Minibinder variants against FMN reductase (NADH) RutF

The target, RutF from Methanomassiliicoccales: MIDRRALHELTYGMYIIGAAEGGADNGQVSNTLFQVASEPTLVSVCINKVNRTHGMIKRSGAFAVSVLSKTAPMSLINLFGFHHGFDVEKFKEIPHRSADNGAPMVLSHTLAYIEVSVMSSLDAVTHTIFLGQVTSAGMLQEGEPMTYEFYRTVLKGHTPVTAPTFRPQERPPEIKG

The starting binder: DEDEEEIRRIAKYYGERFLEFFDYYGDDFPDNPSLRALYERLKDDGGDEDKVAEDLLGWDFFN

The two are predicted to dock like this:
């Protein structure tokens, strides 16, 4: 028996994962990024197999992480979290630059960038976990990082049903008084 | 090919779940014409596995 409320106690950040392939830039929101080790500096990210970004990372062996600030508007999250990779030019009006590995980094509403070279991956049935070595990282802007809790409770944001962090709307128990 | 078949199966599963998601949360999203168009296409697909897979493949949903 899995009480899903226990899983809702997990905490996450909010990031934009950038990838590039064949001259095209793309990216998506993720909250399942973790630092795995410090020496060597390793991170992992969990990406849905159906996403365009998944195939791009798998084939290129590279991605970039943009660490979102609390100042990020819902329009930015909507653009990278709820769009088809081929139906919109996500970076057309978004300040960005290419990492040395070619992957795009978002420069607005982001605190830091992390450039990653994929070392291996793990098949997670609907998703792939990409393990990579950090090859470069730096600070962009001062501020407070956006957490998934802030996104959900303050911005009133949703996660698609395809995400491992999906939370159906909950009703608190009725409180008399 | 086996990878393609697996991805198509996954896409169909999510297509069914996306219809439920939009029925429940559709009005809560910011103005997003592409997401609304996806919802209408999934309704029109009528459960056709190949059409559902084509509708969902290549989307970059919040992991």
């Amino acid at each position: 028996m899995i009480d899903r409320r226990a899983l809702h106690e997990l905490t996450y950040g909010m990031y934009i994962i950038g990838a590039a392939e064949g001259g095209a830039d793309n990216g998506q929101v993720s909250n399942t990024l973790f630092q795995v080790a410090s020496e060597p500096t390793l991170v992992s990210v969990c990406i849905n197999k159906v996403n365009r970004t998944h195939g791009m990372i798998k084939r290129s062996g590279a991605f970039a992480v943009s660490v979102l600030s609390k100042t990020a508007p819902m329009s930015l999250i909507n653009l990278f979290g709820f769009h088809h990779g081929f139906d919109v030019e996500k970076f057309k009006e978004i300040p960005h630059r290419s990492a040395d590995n070619g992957a795009p980094m978002v420069l607005s509403h982001t605190l830091a960038y992390i450039e990653v070279s994929v070392m291996s991956s793990l098949d997670a049935v609907t998703h792939t976990i990409f393990l990579g070595q950090v090859t470069s990282a730096g600070m962009l802007q001062e501020g407070e990082p956006m957490t998934y809790e802030f996104y959900r409770t303050v911005l009133k944001g949703h996660t698609p049903v395809t995400a491992p962090t999906f939370r159906p709307q909950e009703r608190p128990p009725e409180i008399k008084g | 090919d086996e990878d393609e078949e697996e991805i198509r199966r996954i896409a169909k599963y999510y297509g069914e779940r996306f219809l439920e998601f939009f029925d429940y949360y559709g009005d809560d999203f910011p103005d997003n014409p592409s997401l609304r168009a996806l919802y209408e296409r999934l309704k029109d697909d009528g459960g056709d596995e190949d059409k559902v897979a084509e509708d969902l493949l290549g989307w970059d949903f919040f992991n």

All structures and binding effects here are predictions from evaluating modelled interfaces, not measurements.

Q: With the starting binder as the template, what do Leu57His, Phe62Lys and Asn63Tyr do in its C-terminal tail?

A: Predicted binding is reduced, and the variant cannot be placed reliably. In the template, Phe62 nestles among target Met14, Val29, Tyr151 and Pro160, while Asn63 hydrogen-bonds to target Ser30 and Thr32. A charged lysine probably suits that greasy pocket poorly, though any of these mutations could contribute.

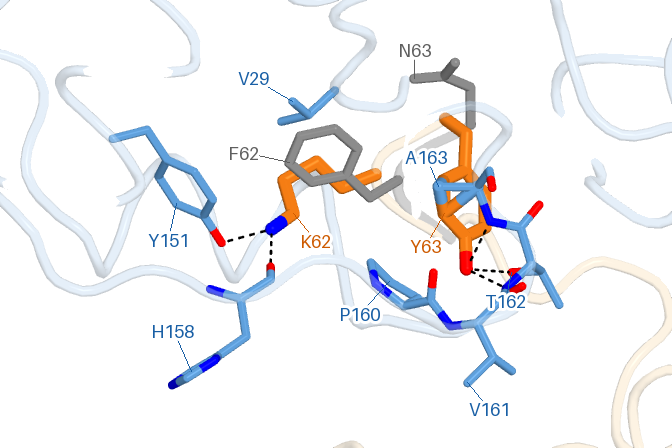
Phe62Lys and Asn63Tyr near target Val29, Tyr151 and Pro160, with old side chains gray, new ones orange and target residues blue. In every panel, a dashed line is a polar contact in that particular model; only those that persist from model to model count as bonds in the text.

Q: What about Arg17Asp and Phe18Met in helix 1, with Pro30Ala in the following loop?

A: Predicted binding is essentially unchanged, so the template stays. Asp17 gains a salt bridge to target Arg171, while Met18 keeps target Val161 but loses Pro160 and Thr162. Gains and losses may cancel.

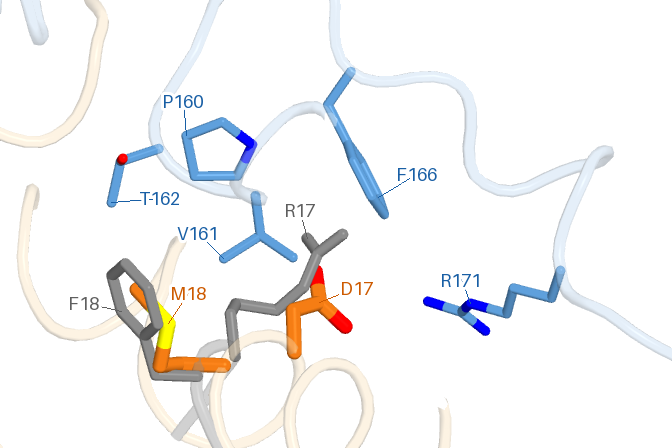
Phe18Met and Arg17Asp with target Pro160, Val161, Thr162 and Arg171.

Q: How does helix 1 respond to Asp3Glu, Phe18Leu and Phe21Trp?

A: The modelled interaction gets much stronger, and this variant becomes the template. The longer Glu3 forms a salt bridge with target Lys58. Leu18 retains target Val161 and Thr162, and Trp21 lays a broader ring against target Pro160, Val161 and Phe166. Charge pairing and a better hydrophobic fit could both help.

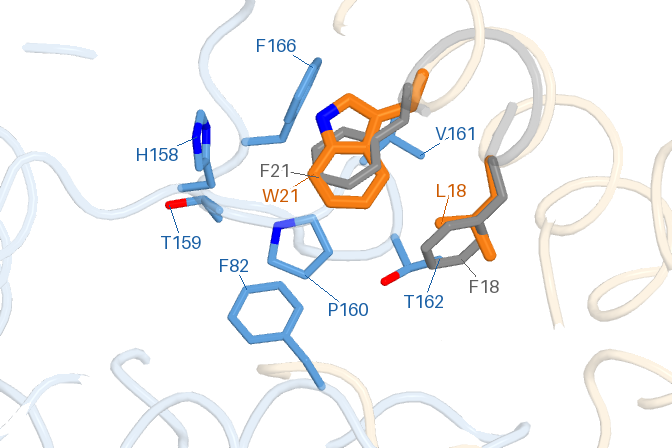
Phe21Trp and Phe18Leu beside target Pro160, Val161, Thr162 and Phe166.

Q: Suppose Ala11Ser in helix 1 joins Gly58Tyr, Trp59Thr and Phe62Leu in the tail?

A: The variant ranks far lower. Tyr58 adds packing on target Arg52 and Phe86, but Thr59 keeps only His84 of the target's Phe82–His84 stretch. Leu62 packs against just Val29 and Tyr151 in the target pocket. Losing the large rings probably leaves both sites underfilled.

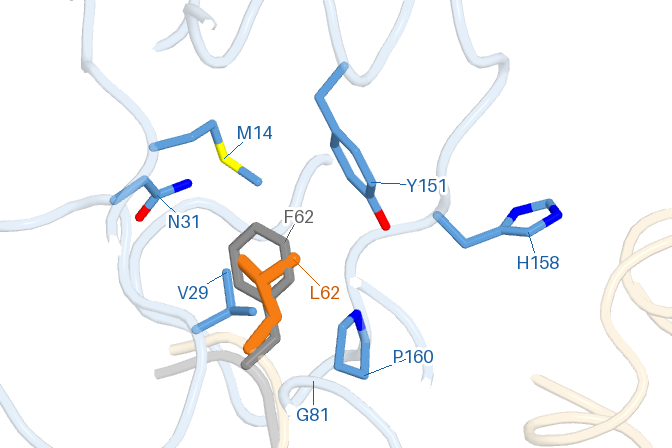
Phe62Leu among target Met14, Val29, Asn31 and Tyr151.

Q: What follows from Tyr14Thr and Tyr25Asn in helix 1, plus Asn32Thr in the next loop?

A: Predicted binding falls sharply. Tyr14 spanned target Asn48, Thr126 and Thr162, whereas the short threonine reaches only Thr162. Asn25 gives up the tyrosine's contact with target Gln169. Thr32 preserves a hydrogen bond to the backbone of target Phe82, so the lost tyrosines are the likelier cause.

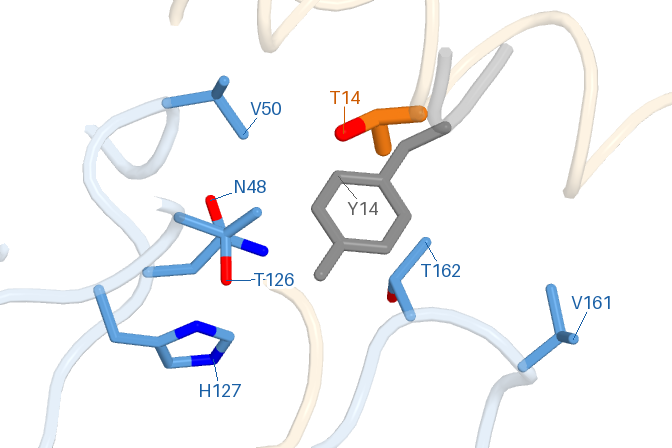
Tyr14Thr with target Asn48, Thr126 and Thr162.

Q: How do Gly15Ile and Tyr24Glu in helix 1 fare with Trp59Phe in the tail?

A: This variant is predicted to bind better and takes over as the template. Glu24 forms a salt bridge with target Arg171, and Phe59 covers target Phe82, His83 and His84 just as tryptophan did. Ile15 makes no lasting target contact, though replacing glycine may steady the helix. Their separate contributions are unknown.

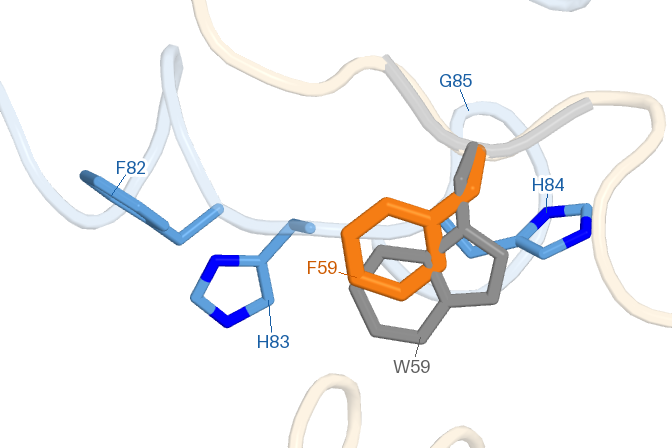
Trp59Phe alongside target Phe82, His83 and His84.

Q: What happens when the tail takes Gly58Trp, Asp60Ser, Phe62Gln and Asn63Leu?

A: The variant ranks much lower, with no dependable bound structure. The template's Asp60 pairs with target Lys90 and hydrogen-bonds to target Asn26 and Thr53, a network serine is unlikely to reproduce. Gln62 replaces the pocket's ring with a polar group, and Leu63 lacks asparagine's hydrogen-bonding amide. Several anchors probably fail together.

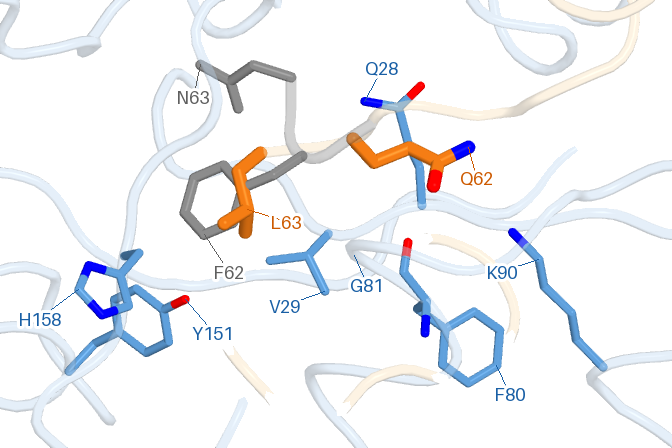
Asn63Leu and Phe62Gln near target Gln28, Val29, Gly81 and Tyr151.

Q: What is the effect of Arg17Lys and Asp28Glu in helix 1, with Phe59Ser in the tail?

A: The modelled interaction gets much weaker. Lys17 still touches target Val161, but Glu28 loses the aspartate's links to target His158 and Arg171. Ser59 makes backbone hydrogen bonds, yet no longer packs against target Phe82, His83 and His84. As with threonine, a small polar residue seems a poor substitute for the ring.

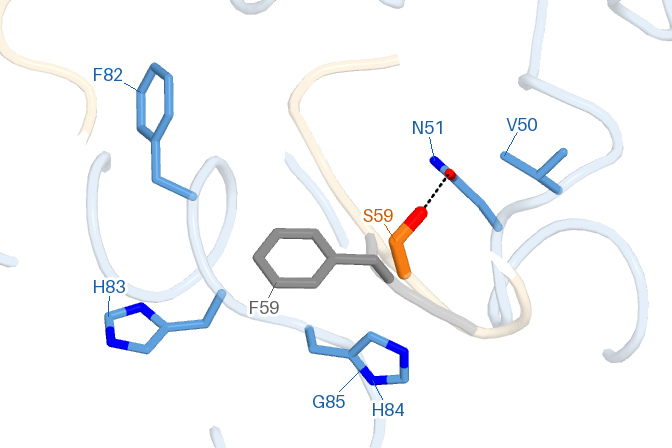
Phe59Ser beside target Phe82, His83 and His84.

Q: Consider Tyr14Met in helix 1, Ser34Tyr in helix 2 and Phe62Leu in the tail. What results?

A: Predicted binding is greatly reduced. Met14 packs on the target but lacks the hydroxyl that bonded to target Asn48 and Thr162. Tyr34 trades hydrogen bonds to target His84 and Asp87 for packing on Asn78 and Phe82. Leu62 again misses target Met14, Tyr148 and Pro160, suggesting that hydrophobicity alone does not satisfy this pocket.

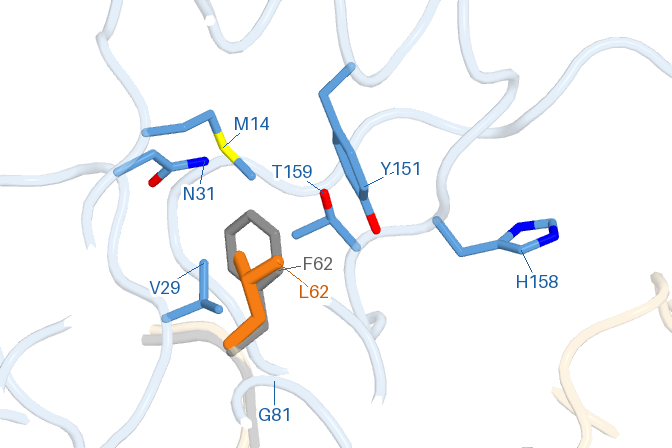
Phe62Leu with target Met14, Val29, Gly81 and Tyr151.

Q: What if helix 1 carries Ile7Thr, Tyr14Leu and Leu18Met, and the tail Phe59Met?

A: It is predicted to bind far worse, and its position on the target is uncertain. The template's Ile7 rests on target Lys49 and Val50, and threonine offers less nonpolar surface. Removing the rings at binder positions 14 and 59 may also matter, as in earlier variants.

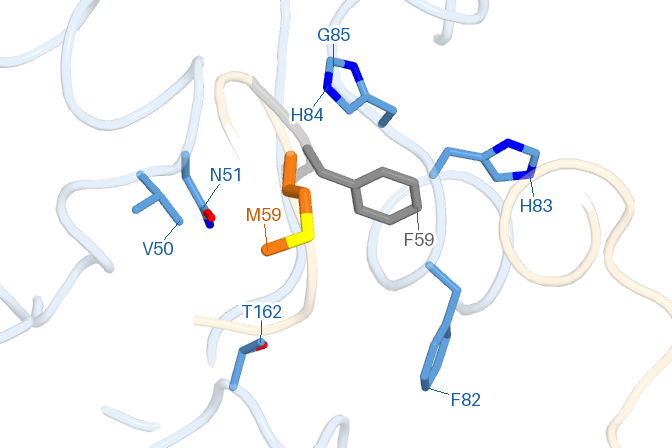
Phe59Met near target Phe82, His83 and His84.

Q: How do Glu6Tyr and Leu18Met in helix 1 combine with Phe29Trp in the adjoining loop?

A: The ranking drops steeply. Tyr6 adds contacts with target Val125 and Thr126 but forfeits the salt bridge to Lys49, and binder Tyr14 loses its hydrogen bond to target Asn48. Met18 and Trp29 keep their predecessors' partners. Extra packing apparently does not repay the lost polar interactions.

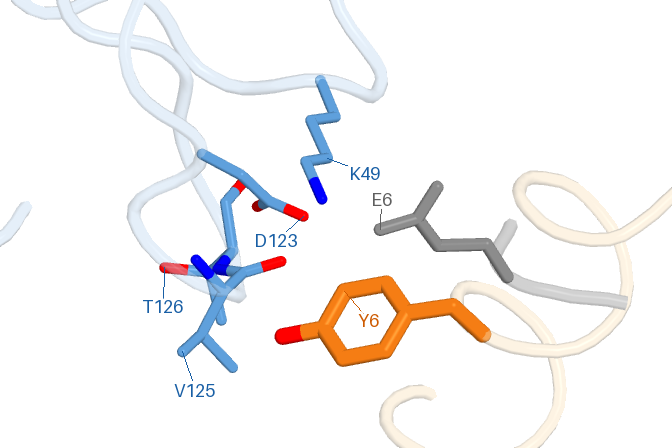
Glu6Tyr with target Lys49, Asp123, Val125 and Thr126.

Q: What comes of Glu16Pro in helix 1, Asp45Asn in a loop, Asp55Ala in helix 3 and Leu57Ala in the tail?

A: Predicted binding is improved, making this the new template. Pro16 and Asn45 have no stable target contacts. The backbones of Ala55 and Ala57 hydrogen-bond to target His84, while Leu57's packing on target Val50 disappears and binder Glu24 and Asp28 loosen from target Arg171. The contacts do not explain the gain well, especially as proline usually disrupts helices.

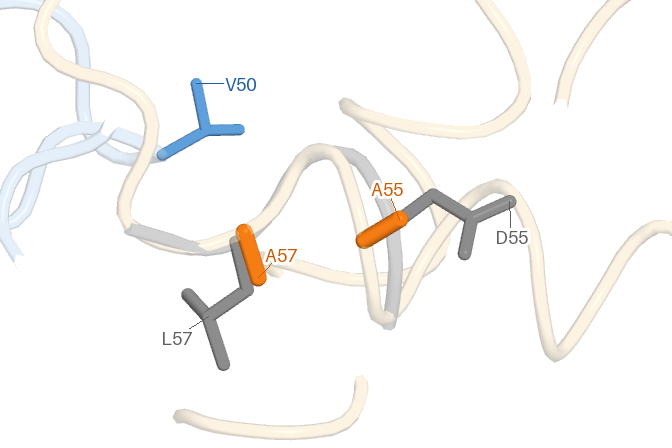
Leu57Ala and Asp55Ala with target Val50.

Q: What about Asp1Ser at the N-terminus, Arg17Asp in helix 1 and Asp44Glu in a loop?

A: The variant ranks about level, and the template is kept. Binder positions 1 and 44 make no lasting target contact, and Asp17 touches target Val161 as arginine did. Charge at position 17 seems to matter little.

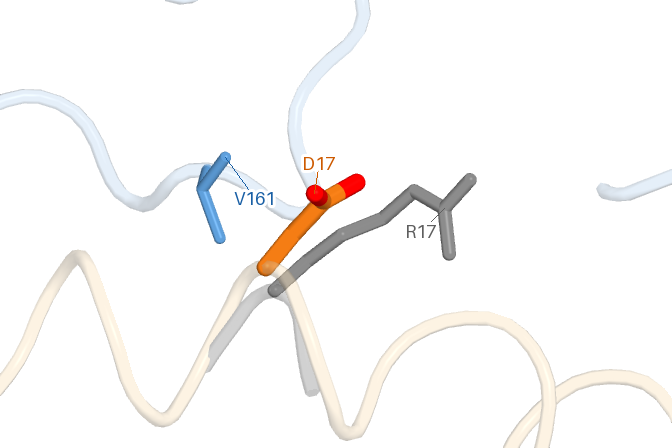
Arg17Asp next to target Val161.

Q: What do Glu6Asp and Glu24Lys in helix 1 do alongside the loop mutations Phe29Met and Phe61Tyr?

A: The modelled interaction weakens greatly. Asp6 keeps the salt bridge to target Lys49 but loses its packing there, and Met29 no longer contacts target Phe82 or His158. Lys24 makes no steady contact, perhaps repelled by target Arg171. Tyr61 retains target Phe82 and Pro160, so the visible losses lie elsewhere.

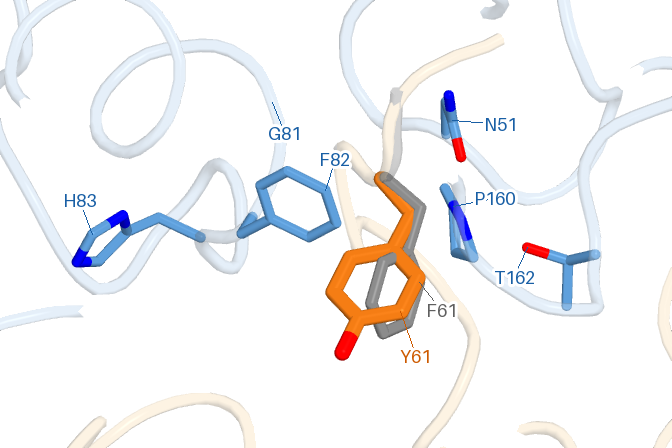
Phe61Tyr among target Asn51, Phe82 and Pro160.

Q: How does the binder fare with Glu3Asp and Leu18Met in helix 1 and Leu35Ile in helix 2?

A: It is predicted to bind worse. Asp3 still pairs with target Lys58, and Ile35 still meets target Phe82. Met18 loses target Thr162, however, and binder Trp21 loses its hydrogen bond to the backbone of target Thr159. Leucine may seat this part of the helix better than flexible methionine.

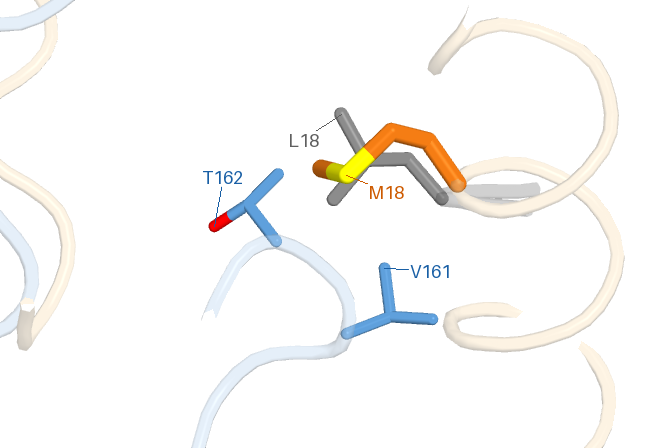
Leu18Met beside target Val161 and Thr162.

Q: What is the result of Glu6Gln in helix 1, Ala55Leu in helix 3 and Gly58Ala in the tail?

A: Predicted binding is reduced. Gln6 turns the salt bridge with target Lys49 into a neutral hydrogen bond, and Leu55 loses target His84. Ala58 keeps a backbone bond to target Gly85 but not to Val50. Glycine's freedom may help the tail fit, although tyrosine preserved both bonds earlier.

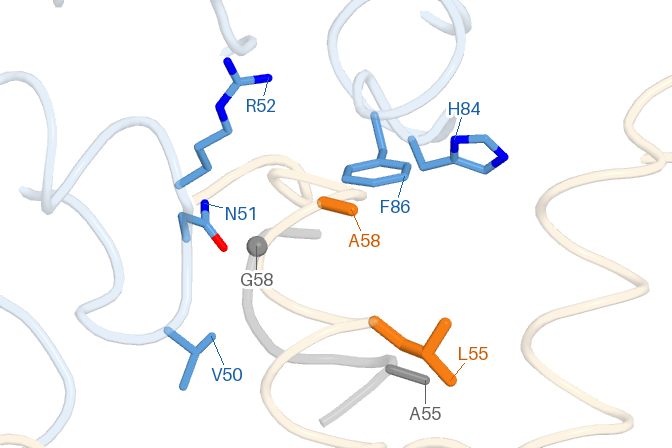
Gly58Ala and Ala55Leu near target Val50, Arg52 and His84.

The best design overall is the template established by Glu16Pro, Asp45Asn, Asp55Ala and Leu57Ala. It also carries Asp3Glu, Phe18Leu, Phe21Trp, Gly15Ile, Tyr24Glu and Trp59Phe, and ranks far above the start, with a confidently predicted interface.

Its sequence: DEEEEEIRRIAKYYIPRLLEWFDEYGDDFPDNPSLRALYERLKDNGGDEDKVAEALAGFDFFN

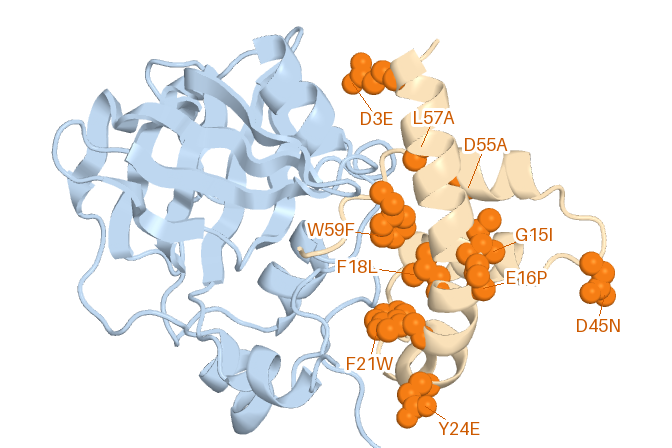
The final complex, with the target pale blue, the binder pale orange and side chains that differ from the start as orange spheres.

Because mutations always came in groups, preferences at single positions are inferences. In the binder's tail, the predictions favor Phe62 filling the pocket lined by target Met14, Val29, Tyr148 and Tyr151, and an aromatic residue at 59 against target Phe82 to His84. They favor keeping Gly58, Asp60 for target Lys90, and the polar Asn63 beside target Ser30.

Along helix 1, they favor glutamates at 3 and 6 for target Lys58 and Lys49, and nonpolar Ile7 for target Val50. Tyr14 supplies both packing and hydrogen bonding at target Asn48 and Thr162. Leu18 and Trp21 cover the target surface from Pro160 to Phe166, while Asp28 and Phe29 meet target His158.

Binder positions 1, 17 and 44 appear tolerant. The predictions argue against removing the rings at 14, 29, 59 or 62, neutralizing Glu6, swapping Leu18 for methionine, or trading the tail's hydrogen-bonding side chains for bulk.